Changing a minibinder against an OmpH family protein

The target is an OmpH family outer membrane protein from the FCB group.

Target sequence: MTRCRLFYVALSLALTGIASTAGAELKLGYIDSQKILDQYKPYQDALREFNRYEDEIEREMSTMQNDLAKMQDTYERQSLLLSDKRKKEEQQAIMKKQQELQRFVQDATSPQGRLARKTAELSEPIIQTVNAVIKQVAEDEGFDFVLNSTALAYAKEAHDLTDKVLEALAKDLETKAKTEGP

Starting binder: MSIEEIKKKIEIAIKYLESLIEIAEKNIGEFESFEEYQITMFGLRLLRDSLASLYKKLEKEEK

Every structure and effect described here is computed, and none is confirmed by experiment.

1. The starting binder is the first parent. Its Tyr16 touches target Val9, Ala10 and Leu13, its Glu36 forms a salt bridge with target Arg3, and its Arg45 meets target Ile127 and Asn131. Is complex formation favoured or disfavoured by Y16R+E36I+R45M? Prediction: Strongly disfavoured. The mutant has no reliable modelled placement. Losing an aromatic contact or a charge pair could matter, but the changes cannot be separated.

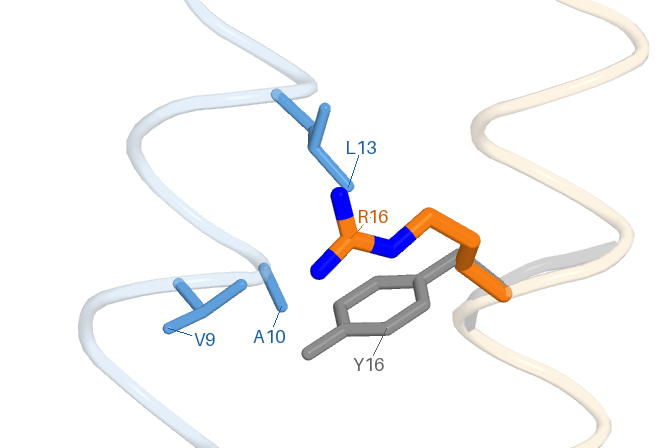
Y16R, laid onto the parent's pose, near target Val9, Ala10 and Leu13, with the old side chain gray, the new one orange and target residues blue. These views use one predicted model apiece and draw its polar contacts as dashes; the discussion ignores those that don't recur across predictions.

2. Binder Ile23, in the first helix, makes no lasting target contact. Does I23A enhance binding? Prediction: No, binding is essentially unaltered. Alanine makes no contact either, suggesting that bulk here contributes little. The parent stays.

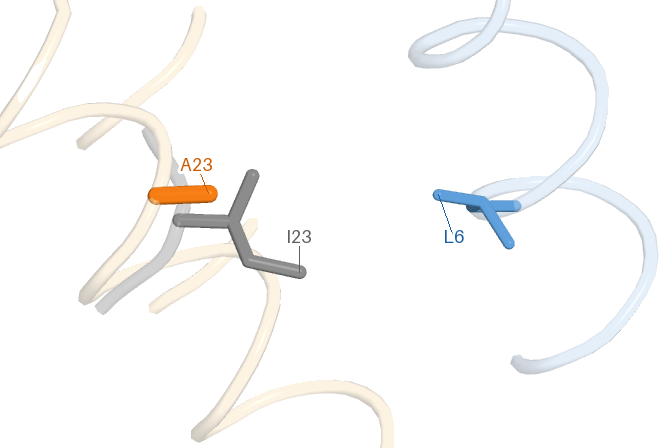
I23A near target Leu6.

3. Binder Glu32, in the loop between the helices, pairs with target Arg3, while Lys9 and Asp49 have no stable partner. After K9I+E32Q+D49S, does the binder bind more or less avidly? Prediction: Apparently neither. The salt bridge disappears and first-helix contacts shift, so that charge pair seems dispensable in this combination. The parent stays.

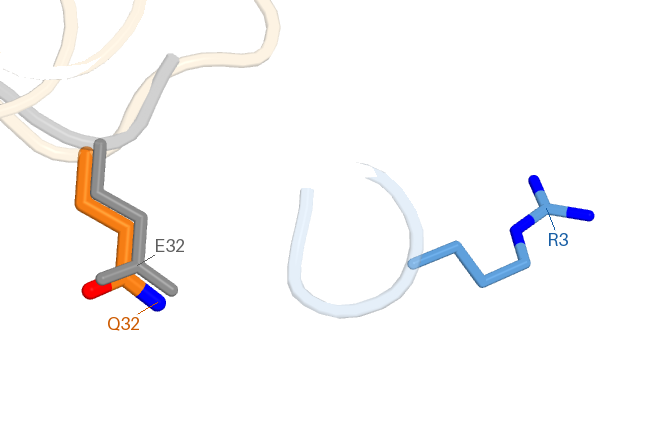
E32Q near target Arg3.

4. Binder Met41, in the second helix, rests against target Ile127. Is complex formation favoured or disfavoured by M41E? Prediction: Strongly disfavoured, and the mutant is dropped. The complex can no longer be modelled with confidence. A negative charge is probably costly beside the hydrophobic Ile127, which cannot replace the water that glutamate would shed.

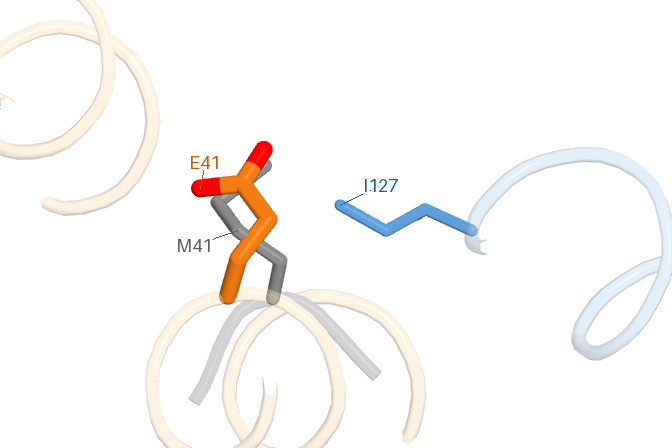
M41E beside target Ile127.

5. Binder Leu20, in the first helix, touches target Leu6 and Ala10. Does L20K enhance binding? Prediction: No, it stays about level, and the parent is retained. Lysine loses both contacts, and binder Leu47 also leaves Ala10, so this patch appears to supply little grip.

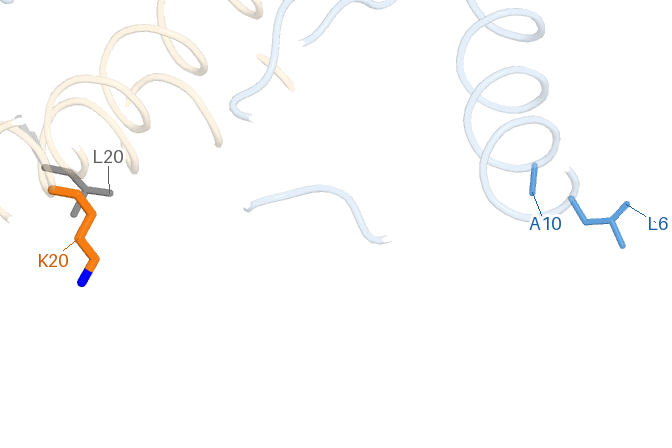
L20K near target Leu6 and Ala10.

6. Binder Gln38, in the second helix, lies against target Tyr43, Ser123 and Ile127 and hydrogen-bonds to Ser123. After Q38I, does the binder bind more or less avidly? Prediction: More avidly, it seems, and this mutant becomes the parent. Isoleucine gives up the hydrogen bond but keeps those neighbours and reaches target Leu37. Binder Glu35 gains target Tyr43, while some first-helix contacts fade. This largely hydrophobic pocket probably rewards nonpolar packing more than the hydrogen bond.

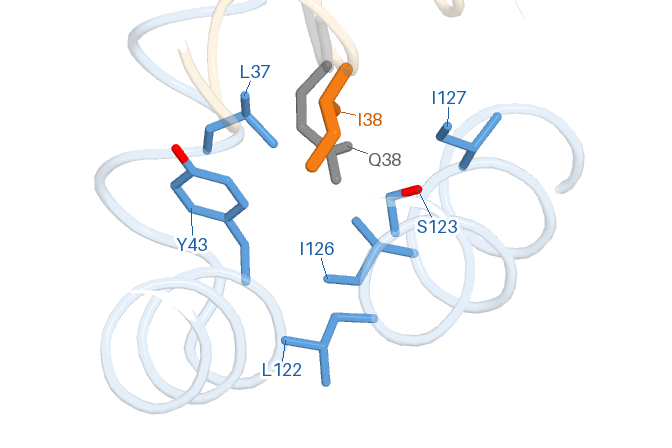
Q38I among target Leu37, Tyr43, Ser123 and Ile127.

7. Along the binder's second helix, Ile39 touches target Ser33 and Leu37, Leu46 touches target Ile31 and Ile134, and Leu54 touches target Leu26 and Phe145. Is complex formation favoured or disfavoured by I39V+L46F+L54V? Prediction: Strongly disfavoured, so the parent stays. Val39 only grazes its neighbours, Phe46 adds target Asn131, and Val54 keeps the same partners. All remain hydrophobic, suggesting that size and shape matter, though no one change can be blamed.

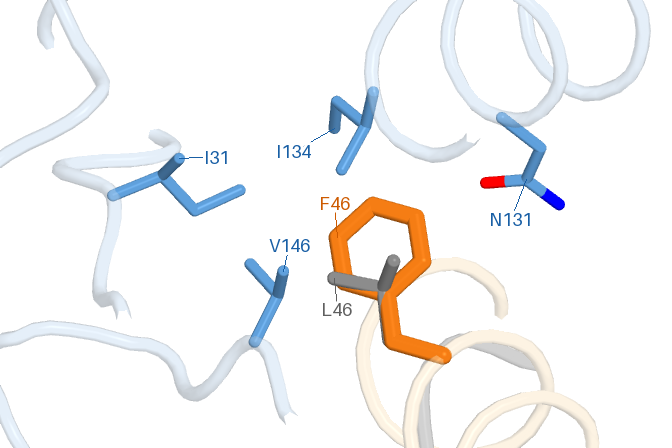
L46F among target Ile31, Asn131, Ile134 and Val146.

8. Binder Ile21, in the first helix, has no persistent target contact. Does I21E enhance binding? Prediction: No, it reduces binding, and the mutant is dropped. Glutamate also stays clear of the target, while binder Glu35 loses target Tyr43. The contacts do not readily explain the decline.

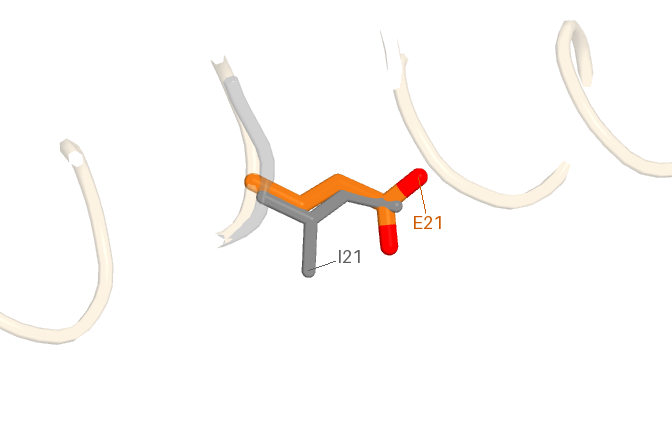
I21E, with no target residue close enough to draw.

9. Binder Ile28, in the connecting loop, sits against target Ala116, Thr119 and Ala120, and Leu54 meets target Leu26 and Phe145. After I28R+L54A, does the binder bind more or less avidly? Prediction: Less avidly, it seems, so the parent stays. Both replacements keep the same partners. Arginine may suit its uncharged patch poorly, or alanine may fill too little space.

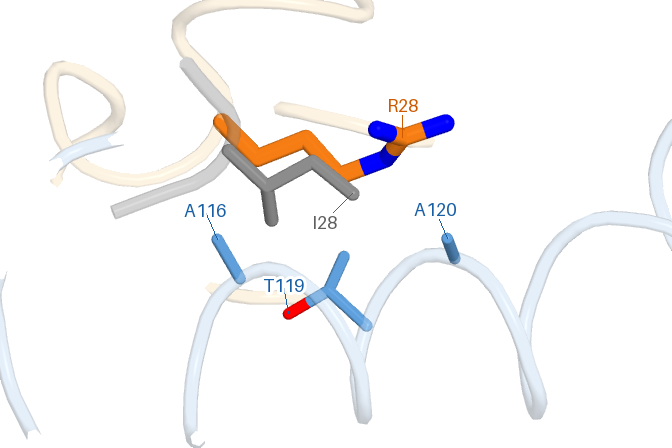
I28R against target Ala116, Thr119 and Ala120.

10. Binder Ser2, near the N-terminus, has no regular target partner. Is complex formation favoured or disfavoured by S2F? Prediction: Neither, and the parent is retained. The ring finds no partner. Binder Leu17 and Leu20 regain target Ala10 and Leu6, respectively, without evident benefit.

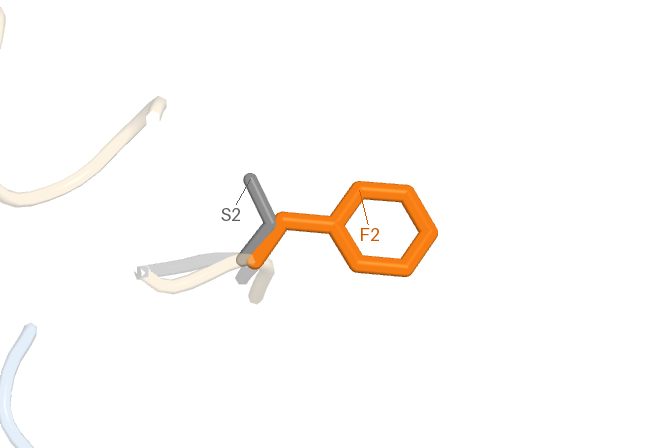
S2F, with the old binder laid onto the new pose and no target residue close enough to draw.

11. Binder Met1 makes no consistent target contact in the parent. Does M1A enhance binding? Prediction: No, binding is much the same, and the parent stays. Alanine is also unengaged. The first helix recovers contacts with target Leu6, Leu13 and Ser20, which again appear to matter little.

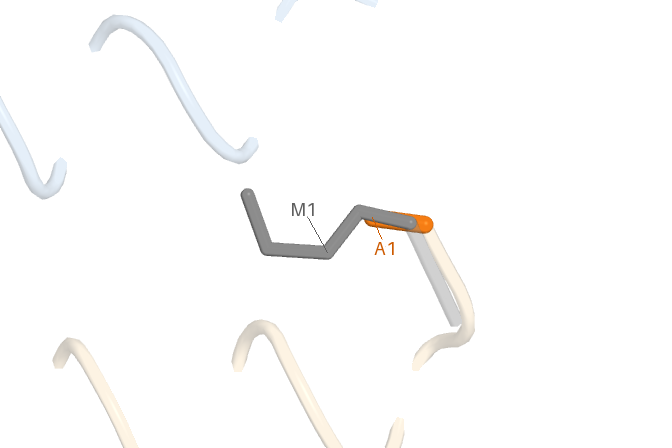
M1A, with the old binder laid onto the new pose and no target residue close enough to draw.

12. In the binder's second helix, Leu47 only brushes target Leu147, and Leu51 touches target Phe145. After L47P+L51F, does the binder bind more or less avidly? Prediction: More avidly, it seems, and both changes enter the parent. Pro47 meets target Phe7, Phe145 and Leu147, while Phe51 spans target Leu11, Ala14, Leu15, Ile18 and Phe145. Fuller hydrophobic packing may explain the gain, even though proline usually strains a helix. The credit belongs to the pair.

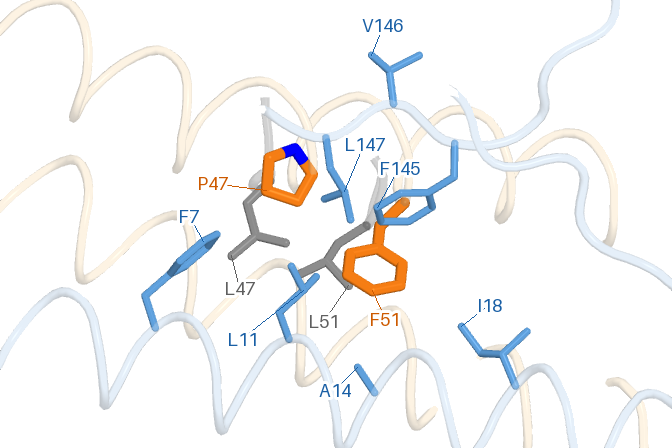
L47P+L51F among target Phe7, Leu11, Ala14, Ile18, Phe145 and Leu147.

13. In the same helix, binder Tyr37 lies against target Thr119 and Ser123, while Arg45 now forms a salt bridge with target Glu124 and touches Ile127. Is complex formation favoured or disfavoured by Y37H+R45I? Prediction: Disfavoured, so the parent stays. His37 keeps Thr119 and hydrogen-bonds to Ser123, but Ile45 trades its partners for target Asn131. The lost salt bridge or the smaller ring could be responsible.

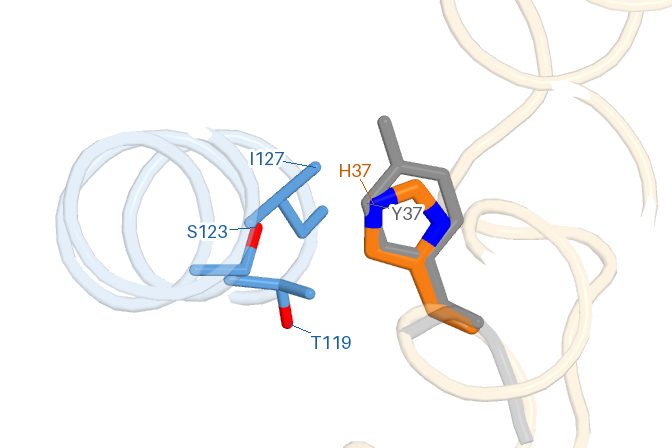
Y37H near target Thr119, Ser123 and Ile127.

14. Binder Glu35 hydrogen-bonds to target Gln34 and touches Tyr43, close to the like-charged target Asp38. Binder Met41 meets target Ile127, and Phe42 contacts target Ser33, Leu37, Ile127, Val130 and Asn131. Does E35Q+M41Q+F42I enhance binding? Prediction: Yes, it enhances binding, and the mutant becomes the parent. Gln35 keeps Tyr43, Gln41 keeps Ile127, and Ile42 retains only Val130. Relief of repulsion from Asp38 may outweigh the lost contacts, though no change is isolated. That glutamine is accepted at 41 suggests glutamate's problem was its charge.

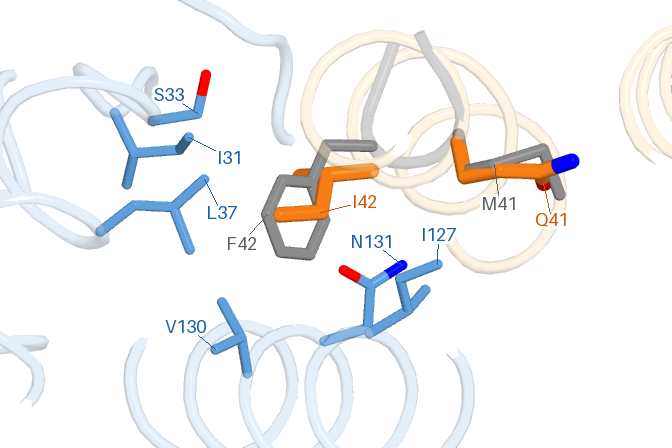
F42I and M41Q near target Ser33, Leu37, Ile127, Val130 and Asn131.

15. Binder Tyr37 touches target Thr119 and Ser123, Gln41 touches target Ile127, and Ile42 touches target Val130. After Y37R+Q41L+I42K, does the binder bind more or less avidly? Prediction: Far less avidly, it seems, and the parent stays. Arg37 and Lys42 hydrogen-bond to target Ser123 and Ser33, respectively, and Leu41 keeps Ile127. However, binder Ile39, Leu46 and Pro47 lose target Gln34, Ile31 and Phe145, respectively. Positive charges without acidic partners may unsettle the helix's fit, but individual effects are unknown.

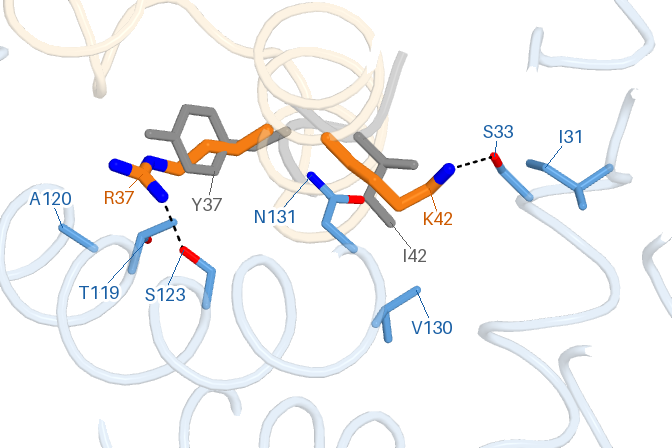
I42K and Y37R near target Ser33, Thr119, Ala120, Ser123, Val130 and Asn131.

The best design is mutant 14, which carries E35Q+Q38I+M41Q+F42I+L47P+L51F and is predicted to bind far better than the starting binder.

Final binder: MSIEEIKKKIEIAIKYLESLIEIAEKNIGEFESFQEYIITQIGLRLPRDSFASLYKKLEKEEK

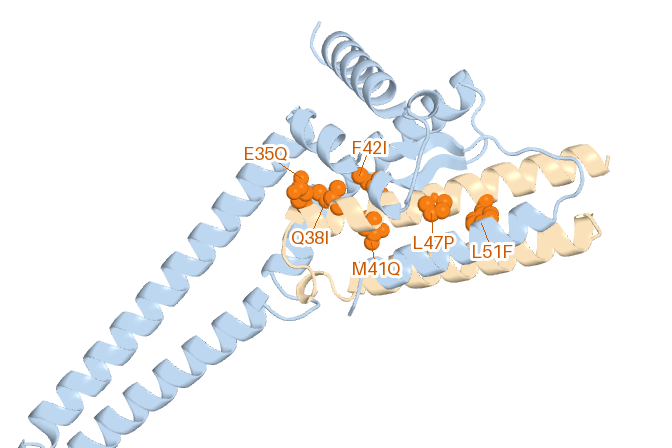
The final complex, with the target pale blue, the binder pale orange and side chains that differ from the start as orange spheres.

What does this target want from a binder? The predictions favour a mostly hydrophobic face along the binder's second helix. Phe34, never varied, sits among target Tyr43, Leu47, Phe50 and Leu122, and nonpolar Ile38 outperforms glutamine in the neighbouring pocket. Further along, Pro47 and Phe51 together cover the region around target Phe145. The best design also keeps aliphatic side chains at binder positions 28, 39, 42, 46 and 54, aromatic Tyr37, and neutral glutamines at 35 and 41, although the evidence for these comes mainly from combined changes. Its polar links run from binder Arg45 to target Glu124, from Lys57 to target Asp144, and from Ser50 to the backbone of target Val146.

The predictions argue against glutamate at binder positions 41 and 21. More tentatively, they discourage positive charges at 28, 37 and 42, replacing Arg45, and resizing the side chains at 39, 46 and 54 together. Changes tried at 1, 2, 20 and 23 have little predicted effect, and extra contacts or hydrogen bonds alone do not ensure better predicted binding.